# Mutating a minibinder against a DUF982 domain-containing protein

An arginine projected from one helix of the target, a DUF982 domain-containing protein, toward two acidic side chains of a 73-residue minibinder. Nearby lay leucines, a valine and several aspartates. All structures and binding effects described here were computed, and none was measured.

Target sequence: MENGPDKGFQQPVVISLDQGGEPIAVRNTRQATDLLLTQWPARRGPRHRDAVDACLKVLDGHRSTVDARNAFIEAAEEAGILVGESAH

Starting binder: MSRAEKIRKALKEIRKEKPEEFEELKENPKDEEFIEKLKDSFLEELKKRGVLNSEWFEEMDEFFDEAIEEAKQ

The two are predicted to dock like this:
Amino acid sequence: MENGPDKGFQQPVVISLDQGGEPIAVRNTRQATDLLLTQWPARRGPRHRDAVDACLKVLDGHRSTVDARNAFIEAAEEAGILVGESAH
Amino acid sequence: MSRAEKIRKALKEIRKEKPEEFEELKENPKDEEFIEKLKDSFLEELKKRGVLNSEWFEEMDEFFDEAIEEAKQ
Repeated sequence: MENGPDKGFQQPVVISLDQGGEPIAVRNTRQATDLLLTQWPARRGPRHRDAVDACLKVLDGHRSTVDARNAFIEAAEEAGILVGESAH
Repeated sequence: MSRAEKIRKALKEIRKEKPEEFEELKENPKDEEFIEKLKDSFLEELKKRGVLNSEWFEEMDEFFDEAIEEAKQ
């Protein structure tokens, strides 16, 4: 059985979709994919498309969750919604 | 229909719905900012149509490479 933490992010990525909105801790690739596809802000660009690609490929078994997490962080920075990925 | 074929079909349909954008591409085939915005609009359309899958990125790259080459003639 191949179920395990490999589909989860090694550390959560915290974002805020709206200015002043509640922080969201993104813990795995499926959650990240849903946010990228259904709730991402209008301020988006090439990093958003890269993150969609990486996440879909992880879910399809073709890329690592480390790649998806990194791409997701870059997309969040591009959109100006990244709150944190490290303590203090 | 394969996942790649679904994407290719959708890309062709979306292009038909964006005639002004592709006329602008013909006039500005090296405008990278315009091309990136156009690619983003195609992703949104693939999402709306429910056809997005892991083959989309390579298929869209091939589609736009061809369209840009046609625009340069």

Each step mutated the best design so far and was compared with it.

## K47Y and F57L

Predicted affinity rose sharply, and both mutations were kept. In binder helix 3, Lys47 had hydrogen-bonded to the backbone of target Leu37 but lay near the like-charged Arg44. Tyr47 removed that likely repulsion, packed against target Leu37 and Thr38, and hydrogen-bonded to Asp34. In helix 4, Leu57 rested on target Asp53, as Phe57 had. Neither mutation could be credited alone.

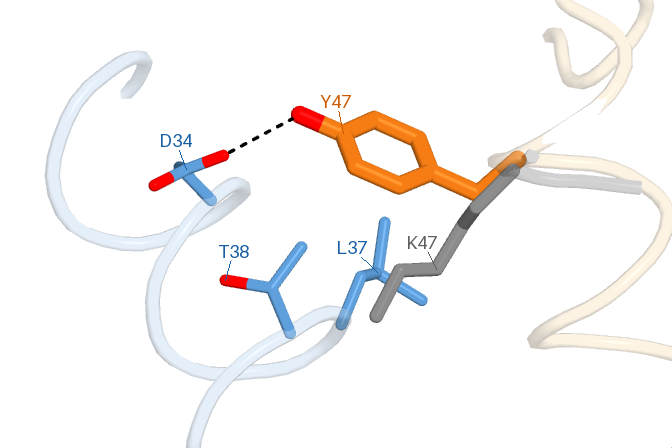
K47Y beside target Asp34, Leu37 and Thr38, with the old binder laid onto the new pose (old side chain gray, new orange, target blue). The close-ups each come from a single predicted structure, whose polar contacts are dashed; the description keeps to bonds found in a majority of the models.

## D40E and S54K

Computed binding went down steeply. Binder Ser54, in the loop before helix 4, had hydrogen-bonded to target Asp60, a bond Lys54 lacked. In helix 3, Glu40 only grazed target Arg44, against which Asp40 had packed. The binder shifted, and its Arg3 lost a salt bridge to Asp60.

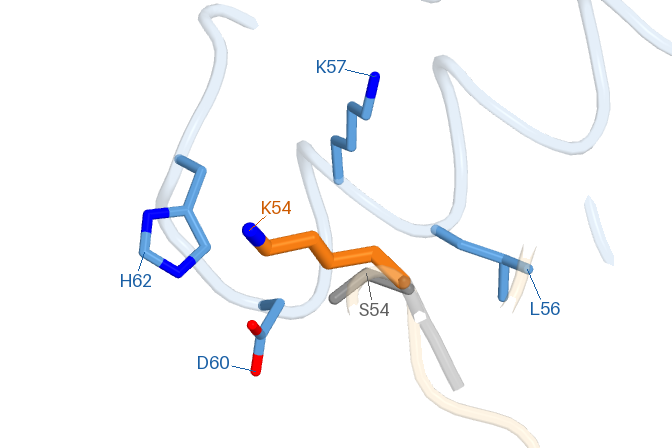
S54K with target Leu56, Lys57, Asp60 and His62.

## L43I

This mutation was predicted to diminish binding. Leu43, in binder helix 3, had packed against target Leu37 and Val52, whereas isoleucine just brushed Leu37. Branching nearer the backbone probably suited this hydrophobic patch less well.

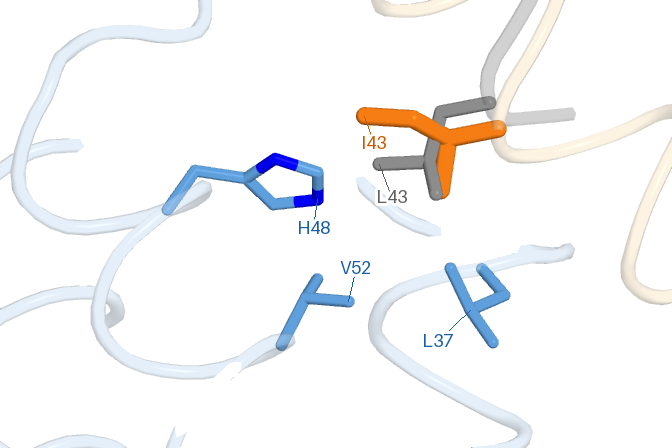
L43I with target Leu37, His48 and Val52.

## L43N and N53I

Predicted affinity fell considerably. Polar Asn43 gave up the leucine's hydrophobic packing, while binder loop residue 53 exchanged a faint contact with target Leu56 for one with Asp60. The binder moved, and its Glu44 lost a salt bridge to target Arg44.

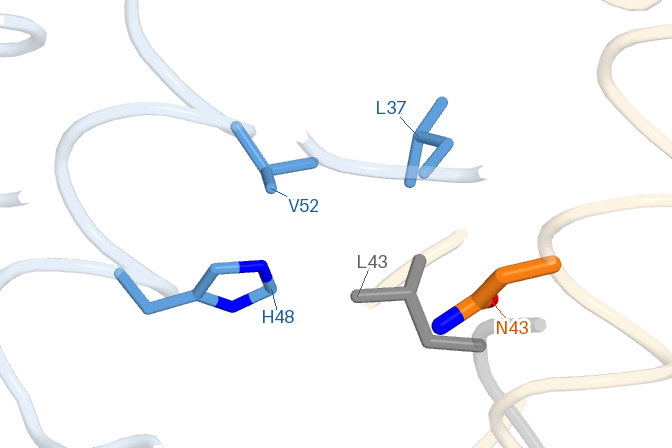
L43N with target Leu37, His48 and Val52.

## Y47M and L52W

The pair was predicted to diminish binding greatly. No reliable pose emerged, leaving the new contacts unknown. Methionine could not supply the hydroxyl of Tyr47, and tryptophan may have been too bulky where binder loop residue Leu52 had met target Leu37 and Leu56.

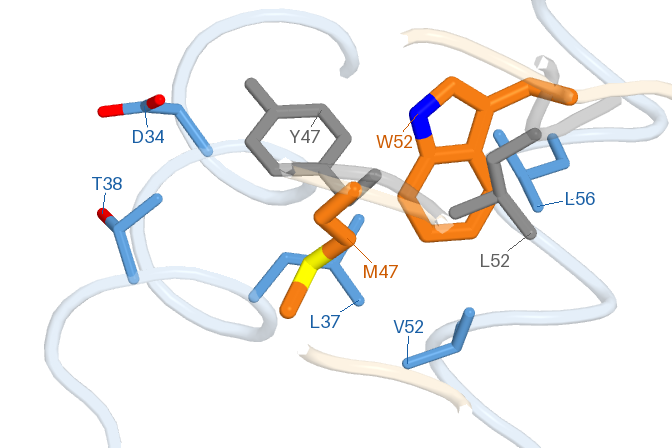
Y47M and L52W, laid onto the earlier pose, with target Asp34, Leu37, Thr38, Val52 and Leu56.

## S54R

Computed binding went far down. Binder Arg54 gained a salt bridge to target Asp60 and a hydrogen bond to His62, but lost serine's packing against Leu56 and Lys57. Binder Arg3 also lost Asp60, and binder Trp56 its hydrogen bond to target Asp53. A close fit apparently mattered more than complementary charge.

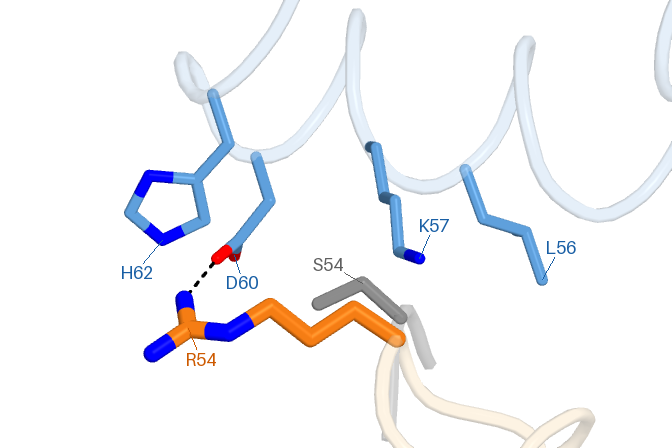
S54R with target Leu56, Lys57, Asp60 and His62.

## K39N and L52E

Predicted affinity fell steeply, and the binder could not be placed with confidence. Asn39 removed a helix 3 charge that had lain near target Arg49. Glu52 put a carboxylate where leucine had contacted two target leucines, plausibly a costly exchange, although it was not tested alone.

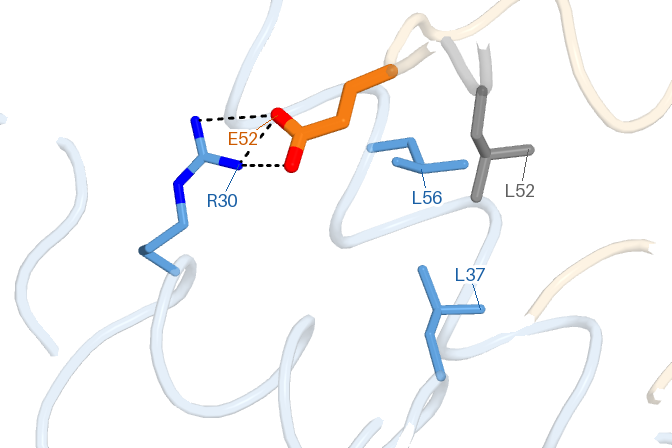
L52E with target Arg30, Leu37 and Leu56.

## E62K

This charge reversal in binder helix 4 was predicted to boost binding and was carried forward. Neither side chain touched the target consistently, so contacts did not explain the gain.

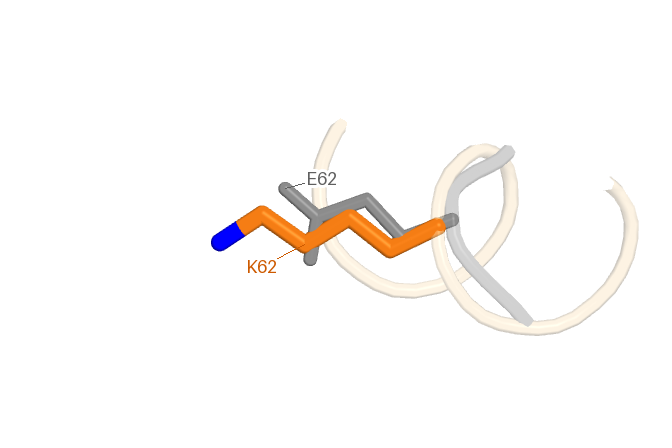
E62K, with no target residue close enough to be drawn.

## L43F and L57Y

Computed binding went down. Binder Phe43 retained target Val52 but traded Leu37 for His48 and Arg49, while Tyr57 stayed against target Asp53. Binder Tyr47 lost its hydrogen bond to Asp34 and bonded instead to the backbone of target Leu36. The added rings may have disturbed the neighboring fit.

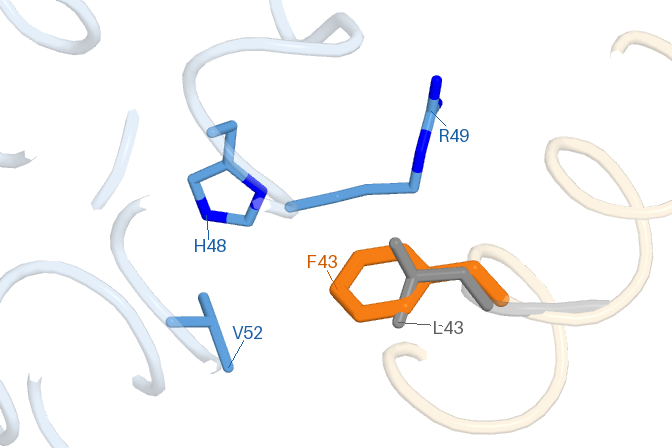
L43F with target His48, Arg49 and Val52, the old binder laid onto the new pose.

## R3I and Y47P

Predicted affinity fell. Ile3, in binder helix 1, could not replace arginine's salt bridge to target Asp60. Pro47 still touched target Leu37 but lost Asp34 and Thr38, and proline may also have strained helix 3.

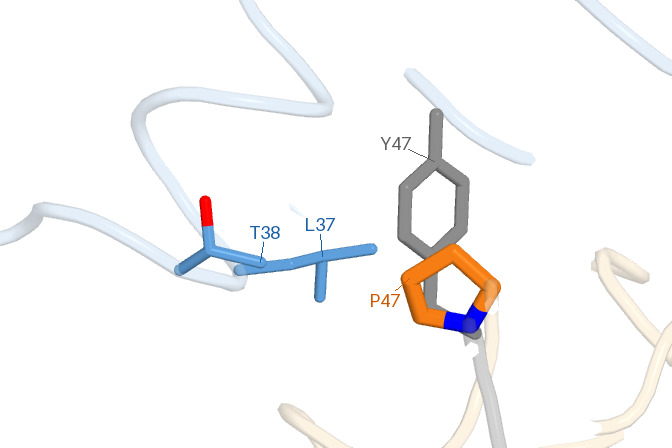
Y47P with target Leu37 and Thr38, the old binder laid onto the new pose.

## K39R and E55N

Computed binding went up, and both mutations were retained. Binder Lys39 had scarcely reached target Arg49, and Arg39 made no lasting contact. Position 55, in helix 4, made none before or after. Binder Leu57 now packed against Arg49, suggesting an indirect effect that could not be assigned to either mutation.

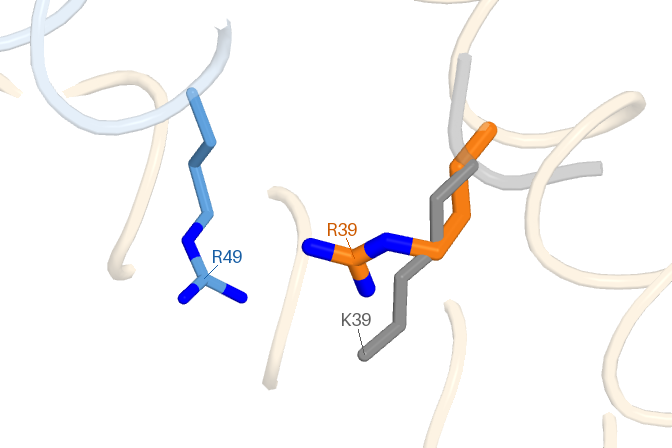
K39R with target Arg49.

## Y47E

The mutation was predicted to diminish binding. Binder Glu47 kept contact with target Leu37 but lost the packing against Asp34 and Thr38 and the hydrogen bond to Asp34. Tyrosine's broad ring and hydroxyl donor probably suited this acidic spot better than another carboxylate.

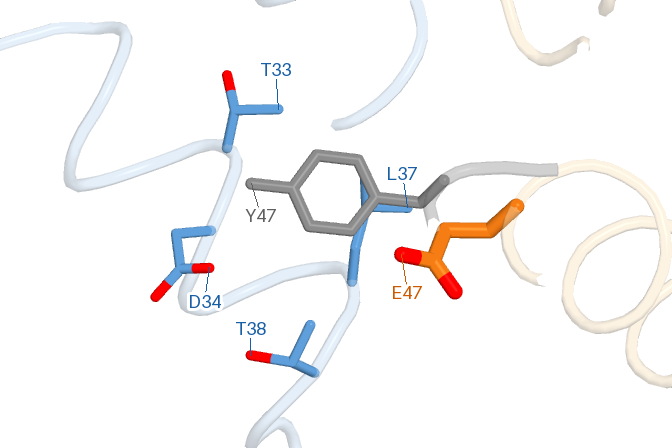
Y47E with target Thr33, Asp34, Leu37 and Thr38.

## Y47E and N53R

Predicted affinity fell sharply, and no dependable pose was found. Binder Asn53 had only skimmed target Leu56 and Asp60. Because Y47E alone had cost less, arginine appeared to add to the loss, perhaps by unsettling the loop.

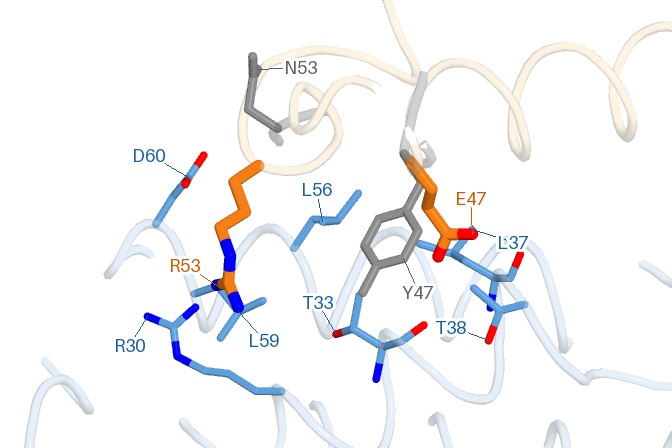
Y47E and N53R, laid onto the earlier pose, with target Arg30, Thr33, Leu37, Thr38, Leu56, Leu59 and Asp60.

## S54K

Computed binding went down heavily. Binder Lys54 formed a salt bridge with target Asp60 and a hydrogen bond with His62. It surrendered serine's packing against Leu56, Lys57 and Asp60, along with the side-chain and backbone hydrogen bonds to Asp60. Like arginine, it seemed too long to sit closely here.

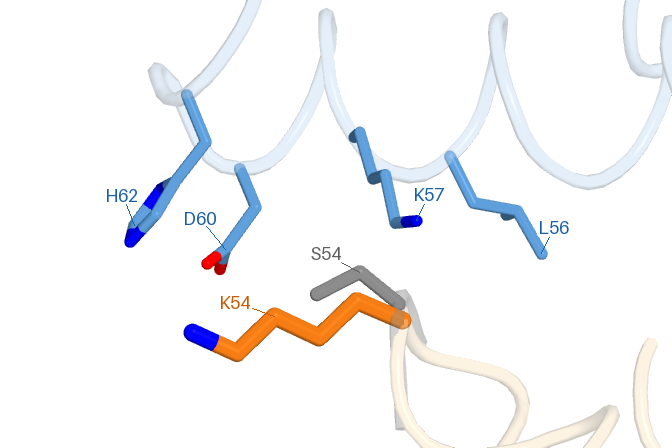
S54K with target Leu56, Lys57, Asp60 and His62.

## R3K and N53V

Together these were predicted to diminish binding severely. Binder Lys3 kept arginine's charge but hardly reached target Asp60, and Val53 only brushed target Leu56. Binder Ser54 lost its backbone hydrogen bond to Asp60, and Trp56 its bond to target Asp53. Shorter reach, an altered loop or both may have been responsible.

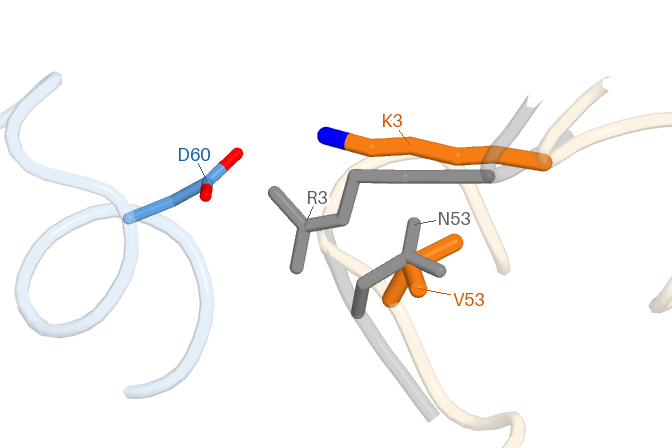
R3K and N53V with target Asp60.

## L52Y and L57F

Predicted affinity fell by a wide margin. Binder Tyr52 kept target Leu56 but left Leu37 for Leu59, while Phe57 added contact with target Val52. Binder Ser54 lost its side-chain hydrogen bond to Asp60 and its packing against Asp60 and Leu56, suggesting that the extra bulk displaced the loop.

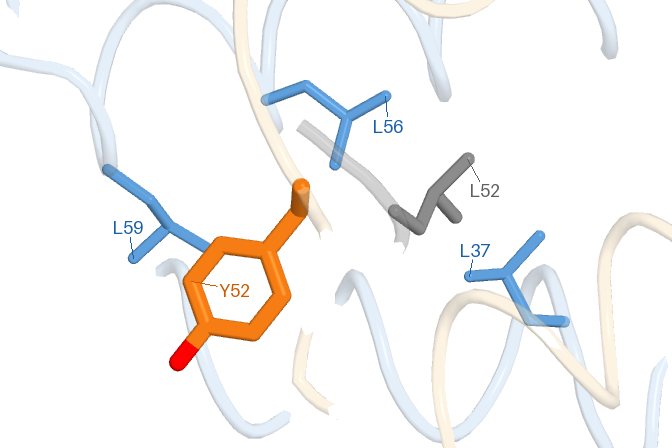
L52Y with target Leu37, Leu56 and Leu59.

## The final design and what the target wants

The best design carried K39R, K47Y, E55N, F57L and E62K. Its predicted affinity was far above that of the starting binder, and its interface was modelled with confidence.

Final binder: MSRAEKIRKALKEIRKEKPEEFEELKENPKDEEFIEKLRDSFLEELYKRGVLNSNWLEEMDKFFDEAIEEAKQ

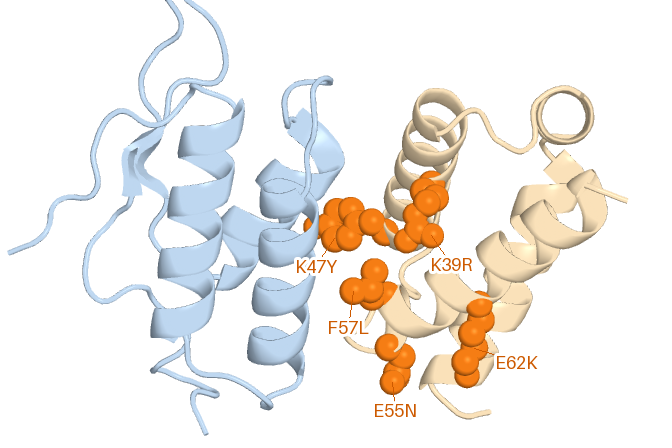
The final complex, with the target pale blue, the binder pale orange and the mutated side chains as orange spheres.

The predictions favored leucines at binder positions 43 and 52, covering target Leu37, Val52 and Leu56. Beside them, position 47 suited tyrosine, which both packed and hydrogen-bonded to target Asp34. Target Asp60 was best met by a small serine at binder position 54 and a long arginine at position 3. Binder Trp56 and Leu57 lay against target Arg49 and Asp53, and binder Glu44 paired with target Arg44, although Trp56 and Glu44 were never varied.

The predictions argued against long basic side chains at binder position 54, isoleucine at 43 and glutamate at 47. Replacing Leu52 or Asn53, or placing an aromatic ring at 43 or 57, also accompanied losses, though only in paired mutations. Changes outside the steady contacts could help, but at the interface the predictions favored a close fit over additional salt bridges.